# Mutating a nanobody against a Vibrionales methyltransferase

The target is a SAM-dependent methyltransferase from Vibrionales, possibly a single domain of it.

Target sequence: MVTDNFFYNAELYRDYSELVIERQMRGSDLLICCLDTGQYYDSFSLAMLHSYYEQKTEMISSGFCRIMSLVDNNSFRKINCKGNFKERLFSNTRGELAEYLESNKVKMKNSHFSINRKIENKITFNNFDHVNFNQYNSRLDAIVIASLTNEYHDIVRKYAQDILIPGGHVFICDNSHALELKGMRCLKKGVYVRV

Starting nanobody, numbered sequentially along the chain: QVQLVESGGGLVQAGGSLRLSCTASGRTVSEMVFAWFRQAPGKERDRVSAISSSGSKTWYHDSVKGRFTISRDNAKNTVYLQMNSLKPEDTAVYYCAALALGSSNTPSIEAYWGQGTQVTVSS

Folding the sequences together gives this model.
Amino acid sequence: MVTDNFFYNAELYRDYSELVIERQMRGSDLLICCLDTGQYYDSFSLAMLHSYYEQKTEMISSGFCRIMSLVDNNSFRKINCKGNFKERLFSNTRGELAEYLESNKVKMKNSHFSINRKIENKITFNNFDHVNFNQYNSRLDAIVIASLTNEYHDIVRKYAQDILIPGGHVFICDNSHALELKGMRCLKKGVYVRV
Amino acid sequence: QVQLVESGGGLVQAGGSLRLSCTASGRTVSEMVFAWFRQAPGKERDRVSAISSSGSKTWYHDSVKGRFTISRDNAKNTVYLQMNSLKPEDTAVYYCAALALGSSNTPSIEAYWGQGTQVTVSS
Repeated sequence: MVTDNFFYNAELYRDYSELVIERQMRGSDLLICCLDTGQYYDSFSLAMLHSYYEQKTEMISSGFCRIMSLVDNNSFRKINCKGNFKERLFSNTRGELAEYLESNKVKMKNSHFSINRKIENKITFNNFDHVNFNQYNSRLDAIVIASLTNEYHDIVRKYAQDILIPGGHVFICDNSHALELKGMRCLKKGVYVRV
Repeated sequence: QVQLVESGGGLVQAGGSLRLSCTASGRTVSEMVFAWFRQAPGKERDRVSAISSSGSKTWYHDSVKGRFTISRDNAKNTVYLQMNSLKPEDTAVYYCAALALGSSNTPSIEAYWGQGTQVTVSS
């Protein structure tokens, strides 16, 4: 689904940015879980976006963002896929954010690049089978799902209401079907808030 | 062009009150999250108070809680900071700041700052 693009689903990241604005008023840390693909474009998009917003908003943005990037075991075991991206002419962003992305690429061999380590350090990588979700009881600000697989559906259905803070959100890129989540209210297709 | 203009600063004796105003142009205050910041000489700029775009949530730094009140008047496109029981430690330049989504389809947040208004609290 999302394979080679940062910020692939622009509407998702715009909806996500509404959450970021609301959280800036508290000045508290943001804890985000990204249920990602094996390409990690969405985890790095989140990290890049937060790094850019922290810079752009200066003292207004005082909280830190921490991203837990989760994938299946097969994807996690592919060691060289984390932060190793093919150079591409296409990006789903423009202007200052695109310039920020370009300025934070670190050239690697074979027409690949990594992302500046300061930005990458916002991300902790794991596979979802090794995570005890109960330890995050009412601590997460958001869950971002790059592509809704059966496994990700099961995780969100089982845990989202308990691990999100009140007012925490679930963002789902693939929203072709209505999804009912216990303890959550649907704000729009693919965007849910814990009540 | 979005602009924020502060007013209402000045000199006041300890124990007194002031009300700061931040009037926005170019966008409605209901579209933005607002915060008041202050910066004393030689110090870093600190967040004082904030109000959500809906107006339903507010936040206060512990040092001003109970003394300061943030509010807004959508009809006047203005955000206020009512400052009561002022102390010499409240002496600073006060800044209004706002965050809003950008107008483009790409993800963006816009940040706006006022010019600042001086508040001086004499003993």

Nothing here was measured; every structure and outcome is a computed prediction.

## Leu99 to Phe and Pro107 to Tyr

The sequence containing Leu99 to Phe and Pro107 to Tyr was predicted to bind far more loosely than the starting design, which remained the template for further mutations. In the binder's CDR3, Leu99 had packed against target Ile21, Thr57 and Ile60, and Pro107 against target Tyr13 and Leu97. The variant could not be placed reliably. Either aromatic ring may have been too bulky.

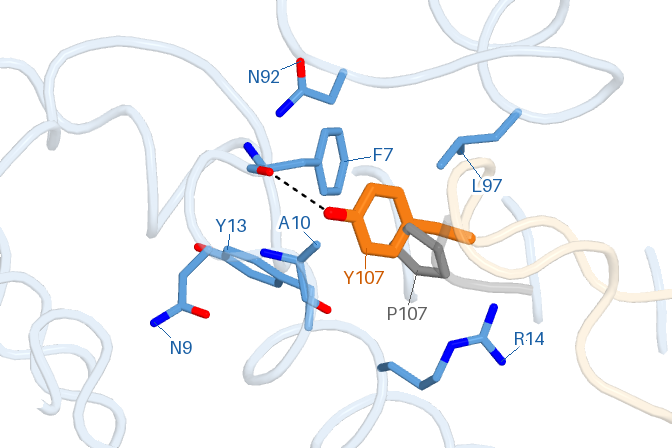
Pro107 to Tyr near target Phe7, Tyr13 and Leu97, with the old side chain gray, the new one orange and target residues blue. Only one of the repeated predictions is pictured each time, with dashes for its possible hydrogen bonds; the text goes by what most predictions agree on, which may be fewer bonds.

## Glu110 to Asp and Ala111 to Arg

With Glu110 to Asp and Ala111 to Arg in CDR3, modelled binding was much weaker than the template's. Both original residues had grazed target Lys56, and Ala111 also target Thr57 and Ile60. No dependable complex emerged. Arginine might have been repelled by the lysine, but the mutations were not separated, and both were dropped.

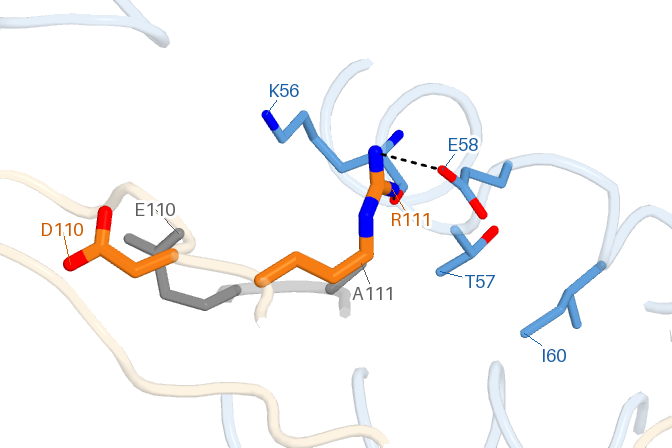
Glu110 to Asp and Ala111 to Arg beside target Lys56, Thr57, Glu58 and Ile60.

## Ser104 to Glu

Ser104 to Glu, in CDR3, received a predicted verdict of loss. The serine's backbone had hydrogen-bonded to target Arg14, whereas glutamate only brushed it, forming no salt bridge despite the opposite charges. Binder Phe37, Arg47 and Ala97 also lost contacts with target Ile60, suggesting a wider disturbance. Serine stayed.

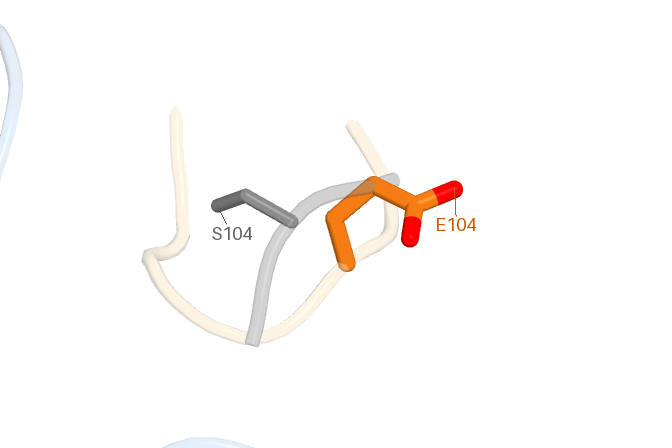
Ser104 to Glu, with no target residue near enough to draw.

## Ala98 to Tyr

Binding-wise, the Ala98 to Tyr variant was predicted to be severely impaired, and it was discarded. This CDR3 alanine had made only marginal contact with target Ile60, yet the variant had no trustworthy pose. The large ring may have disrupted the base of the loop.

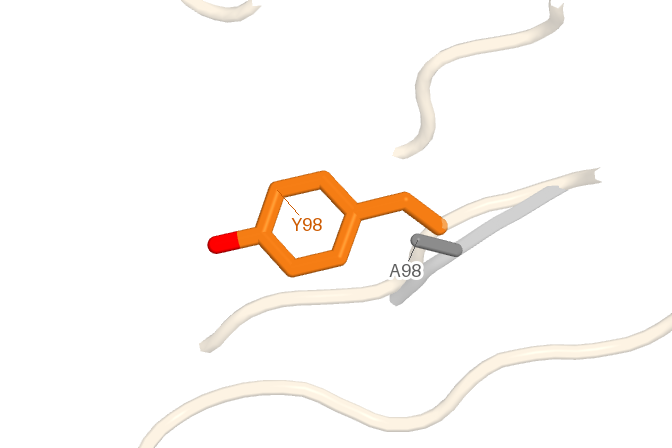
Ala98 to Tyr laid onto the template's pose, with no target residue near enough to draw.

## Val33 to Tyr and Ser108 to Gln

The sequence containing Val33 to Tyr and Ser108 to Gln was computed to bind about as tightly as the template. In CDR1, tyrosine kept valine's packing on target Ile21 and Met25 and added Glu22. In CDR3, glutamine traded serine's backbone hydrogen bond to target Tyr53 for packing on target Gly95 and a bond to the backbone of Glu96. The extra contacts brought no clear benefit, and neither mutation was kept.

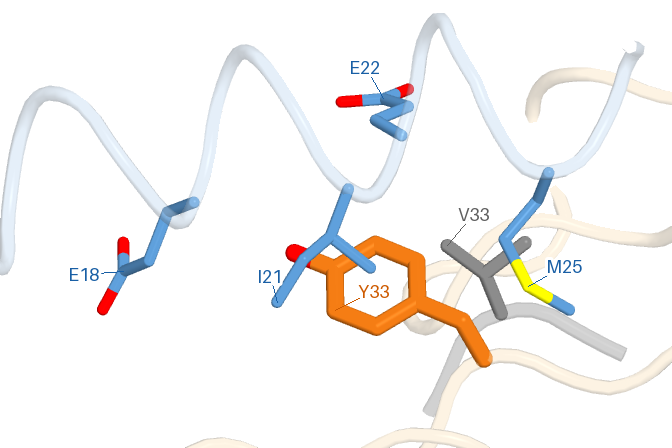
Val33 to Tyr beside target Glu18, Ile21, Glu22 and Met25.

## Ala98 to Pro and Ser103 to Thr

Combining Ala98 to Pro with Ser103 to Thr gave far weaker predicted binding, leaving the template unchanged. These CDR3 residues had lain lightly against target Ile60 and Arg14, respectively, and the variant's placement was uncertain. Proline restricts the backbone and may have distorted the loop, although threonine could also have contributed.

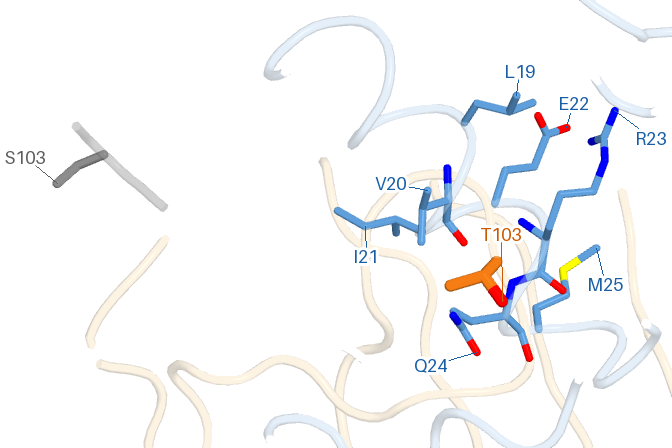
Ser103 to Thr laid onto the template's pose, with target residues Leu19 through Met25.

## Pro107 to Leu and Ser108 to Asp

For Pro107 to Leu with Ser108 to Asp, the computed verdict was a gain. Leucine retained proline's packing on target Tyr13 and Leu97, extended it to Phe7, Arg14 and Leu49, and hydrogen-bonded through its backbone to target Tyr53, as Ser108 had before. A branched hydrocarbon plausibly filled this largely hydrophobic patch better.

Aspartate packed on target Gly95 and Glu96 and hydrogen-bonded to the backbone of target Glu96 and Leu97. Backbone NH groups are good partners for a carboxylate, which may have offset the nearby negative charge of Glu96. This double mutant became the template.

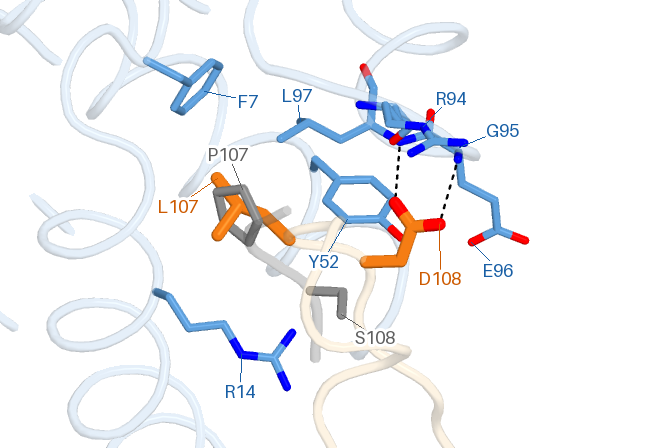
Pro107 to Leu and Ser108 to Asp among target Phe7, Arg14, Tyr52, Gly95, Glu96 and Leu97.

## Ala97 to Leu

Predicted binding was impaired in the Ala97 to Leu variant. At the start of CDR3, alanine had skimmed target Met25 and Ile60, while leucine only skimmed Met59. Binder Val33 lost its packing on target Glu22, and binder Arg47 its packing on target Met25. The larger side chain may have nudged the surfaces apart, and alanine was retained.

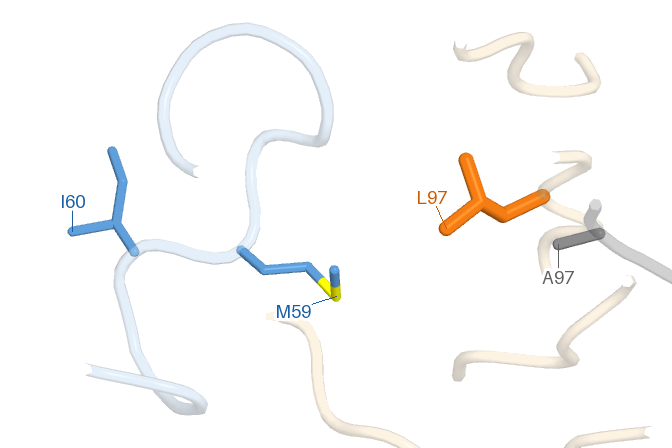
Ala97 to Leu next to target Met59 and Ile60.

## Ala100 to Pro and Asp108 to Glu

The sequence containing Ala100 to Pro and Asp108 to Glu was expected to bind much more loosely. Proline lost alanine's faint contact with target Ile21. Glutamate still bonded to the backbone of target Glu96, but no longer to that of Leu97, and the whole pose shifted. A stiffened CDR3 or an overlong acid could have been responsible; neither mutation was carried forward.

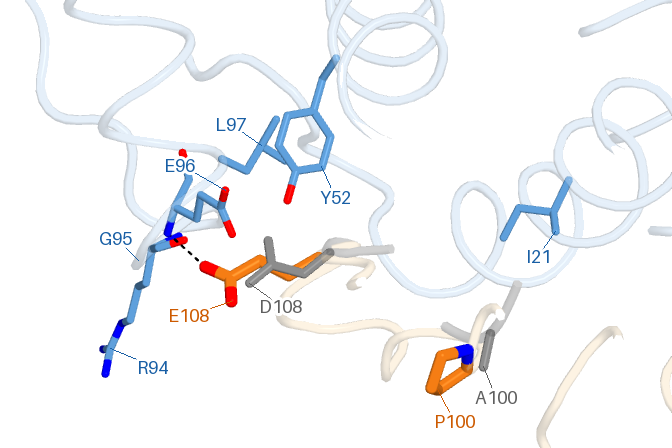
Ala100 to Pro and Asp108 to Glu with target Ile21, Tyr52, Gly95, Glu96 and Leu97.

## Leu99 to Arg and Leu101 to Val

With Leu99 to Arg and Leu101 to Val, modelled binding fell far below the template's. Leu99 had rested on target Ile21, Met25, Thr57 and Ile60, and Leu101 on target Arg14, Ser17, Glu18 and Ile21. No reliable pose was found. Burying a charge at 99 may have been costly, as may shortening 101, and both leucines stayed.

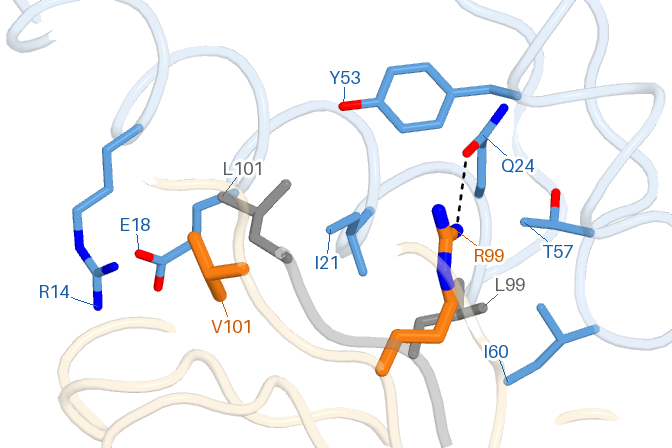
Leu99 to Arg and Leu101 to Val near target Arg14, Glu18, Ile21, Thr57 and Ile60.

## Leu101 to Glu

The predicted verdict on Leu101 to Glu was a loss. Glutamate formed a salt bridge with target Arg14, but gave up leucine's packing along that helix and sat close to the like-charged target Glu18. The salt bridge apparently could not cover those costs, so the template stood.

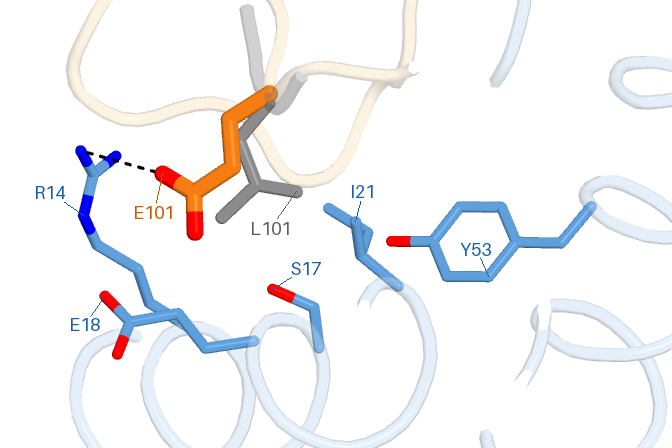
Leu101 to Glu facing target Arg14, Ser17, Glu18, Ile21 and Tyr53.

## Val33 to Tyr and Lys57 to His

Binding-wise, the variant with Val33 to Tyr and Lys57 to His was computed to be essentially unchanged. Tyrosine kept contact with target Ile21 and Glu22 but lost Met25. In CDR2, histidine reduced lysine's salt bridge with target Glu22 to a glancing contact. A new salt bridge between binder Arg45 and target Glu58 may have compensated. Neither mutation was adopted.

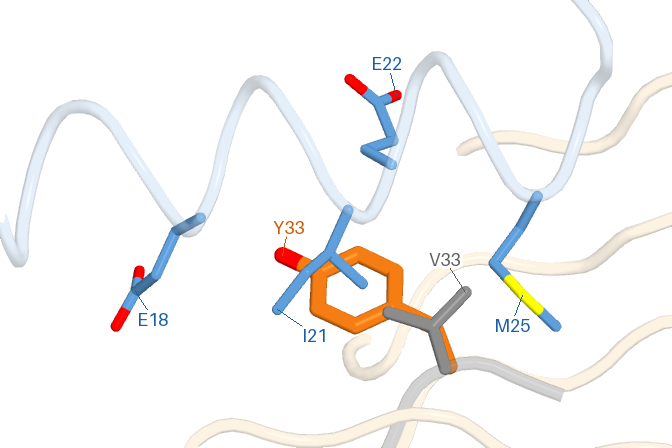
Val33 to Tyr alongside target Glu18, Ile21, Glu22 and Met25.

## Leu107 to Asn and Asp108 to Ala

The sequence containing Leu107 to Asn and Asp108 to Ala was predicted to bind far more loosely and was set aside. Its position on the target was uncertain. Polar asparagine seemed poorly suited to leucine's patch around target Phe7, Tyr13 and Leu97, and alanine lacked the carboxylate that had bonded to the target backbone. Their separate effects remained unknown.

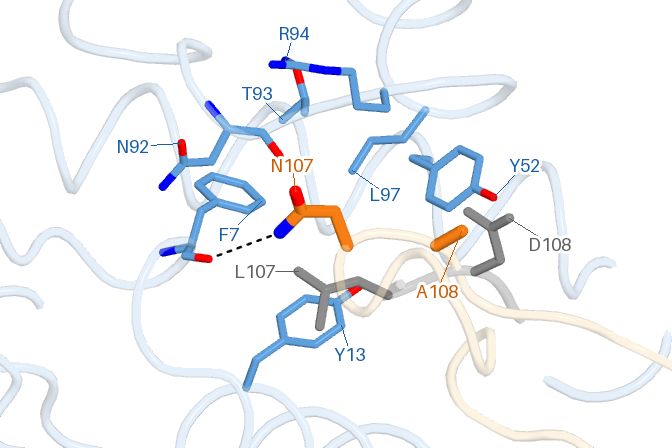
Leu107 to Asn and Asp108 to Ala near target Phe7, Tyr13, Tyr52, Arg94 and Leu97.

## Ser53 to Lys

With Ser53 to Lys in CDR2, the nanobody was modelled to bind more strongly than the template. Serine had made no consistent contact, whereas the long, positive lysine reached target Glu18 and formed a salt bridge. It probably helped because it added an interaction without sacrificing packing. Lys53 joined the template.

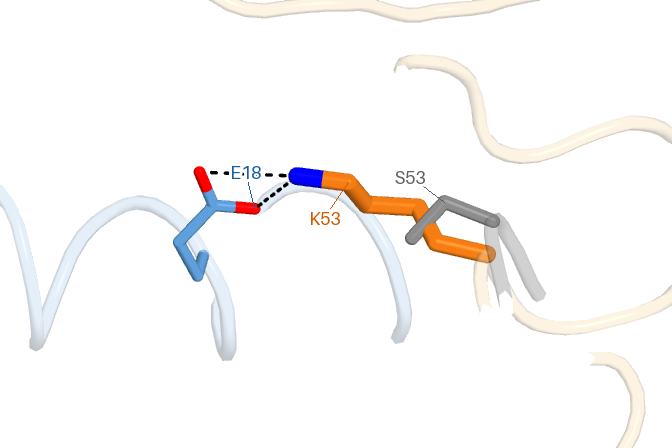
Ser53 to Lys with target Glu18.

## Ala111 to Leu

The computed verdict on Ala111 to Leu was a gain. Alanine had just reached target Ile60, and leucine lightly touched Met25, Lys56 and Thr57 as well. It may have filled spare room, but binder Leu99 lost packing on target Ile60, and binder Leu101 and Ile109 on target Ile21, so the contacts did not clearly explain the result. Leu111 was carried forward.

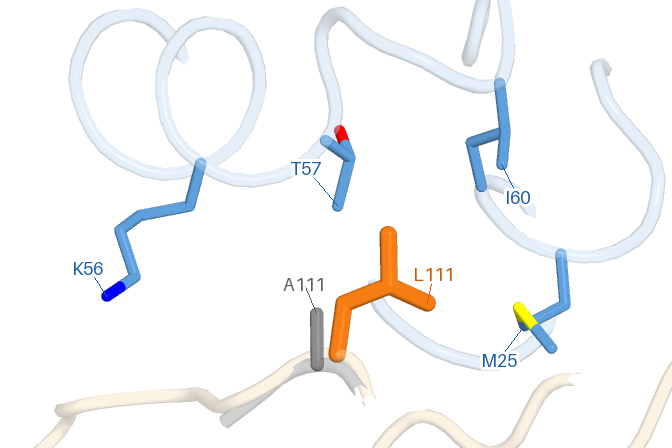
Ala111 to Leu among target Met25, Lys56, Thr57 and Ile60.

## Leu107 to Pro

Binding was predicted to be impaired by the reversion Leu107 to Pro. Proline kept much of the hydrophobic contact and added a backbone hydrogen bond to target Ser17, but stopped packing on target Arg14. Binder Asp108 also lost its contact with target Gly95 and its bond to the Glu96 backbone. This isolated a contribution from leucine, which may partly lie in positioning its neighbor. Leucine stayed.

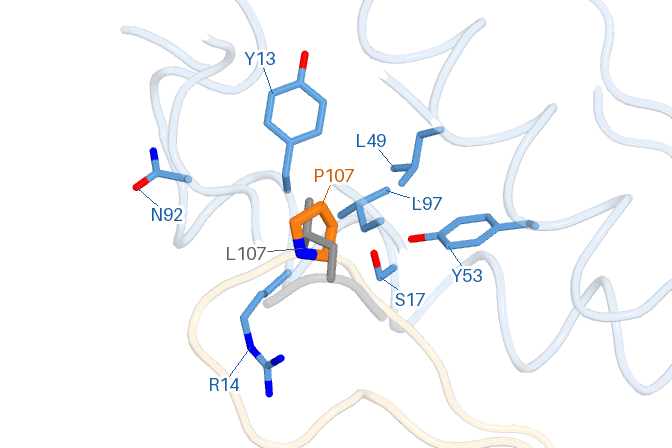
Leu107 to Pro near target Tyr13, Arg14, Ser17, Leu49, Tyr53 and Leu97.

## Leu99 to Tyr

The sequence containing Leu99 to Tyr was expected to bind much more loosely, and it was dropped. Tyrosine packed on target Ile21 but lost leucine's contacts with Met25 and Thr57. The salt bridge from binder Lys57 to target Glu22 also disappeared. Together with the earlier paired phenylalanine and arginine variants, this suggested a site with little room for larger side chains.

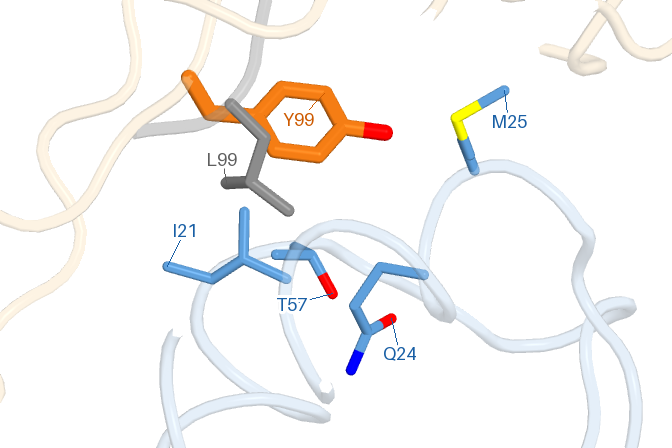
Leu99 to Tyr beside target Ile21, Gln24, Met25 and Thr57.

## Gly102 to Ser

The Gly102 to Ser variant was modelled to bind about as strongly as the template. In CDR3, serine lost glycine's backbone hydrogen bond to target Arg14, and binder Leu101 lost packing on target Arg14 and Ser17. The backbone of binder Ser104 bonded to that arginine instead, perhaps making up the difference. Glycine was kept.

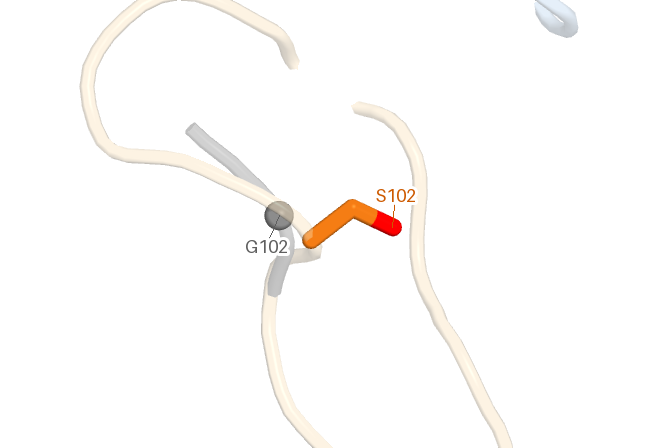
Gly102 to Ser, with no target residue near enough to draw.

## The final design

The best design carried Ser53 to Lys, Pro107 to Leu, Ser108 to Asp and Ala111 to Leu. It was predicted to bind far better than the starting nanobody, with a confidently modelled interface.

Final sequence: QVQLVESGGGLVQAGGSLRLSCTASGRTVSEMVFAWFRQAPGKERDRVSAISKSGSKTWYHDSVKGRFTISRDNAKNTVYLQMNSLKPEDTAVYYCAALALGSSNTLDIELYWGQGTQVTVSS

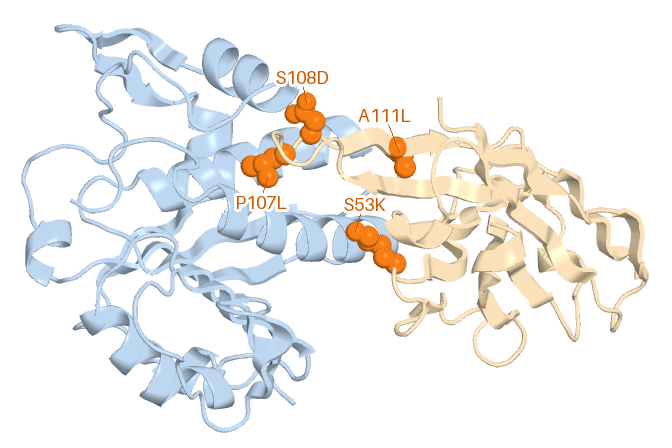
The final complex, with the target pale blue, the binder pale orange and side chains that differ from the start as orange spheres.

## What this target wants from a binder

The predictions favored aliphatic side chains in CDR3: leucine at 99 against target Ile21, Met25 and Thr57, at 101 along the helix bearing target Arg14, at 107 among target Phe7, Tyr13, Leu49 and Leu97, and at 111 near target Ile60. Binder Phe37, Arg47 and Trp113, never mutated, held the region around target Met59 and Ile60.

The favored polar contacts were Lys53 pairing with target Glu18, the CDR3 backbone bonding to target Arg14, and Asp108 meeting the backbone of target Glu96 and Leu97, although aspartate's own contribution was never isolated. Binder Lys57 paired with target Glu22, but positions 33, 57 and 102 appeared more forgiving.

The predictions argued against enlarging binder Ala97, Ala98 or Leu99, and against glutamate at 101 or 104. Proline fared poorly at 107 and, in paired mutations, at 98 and 100. A new salt bridge was favored where it cost no existing packing.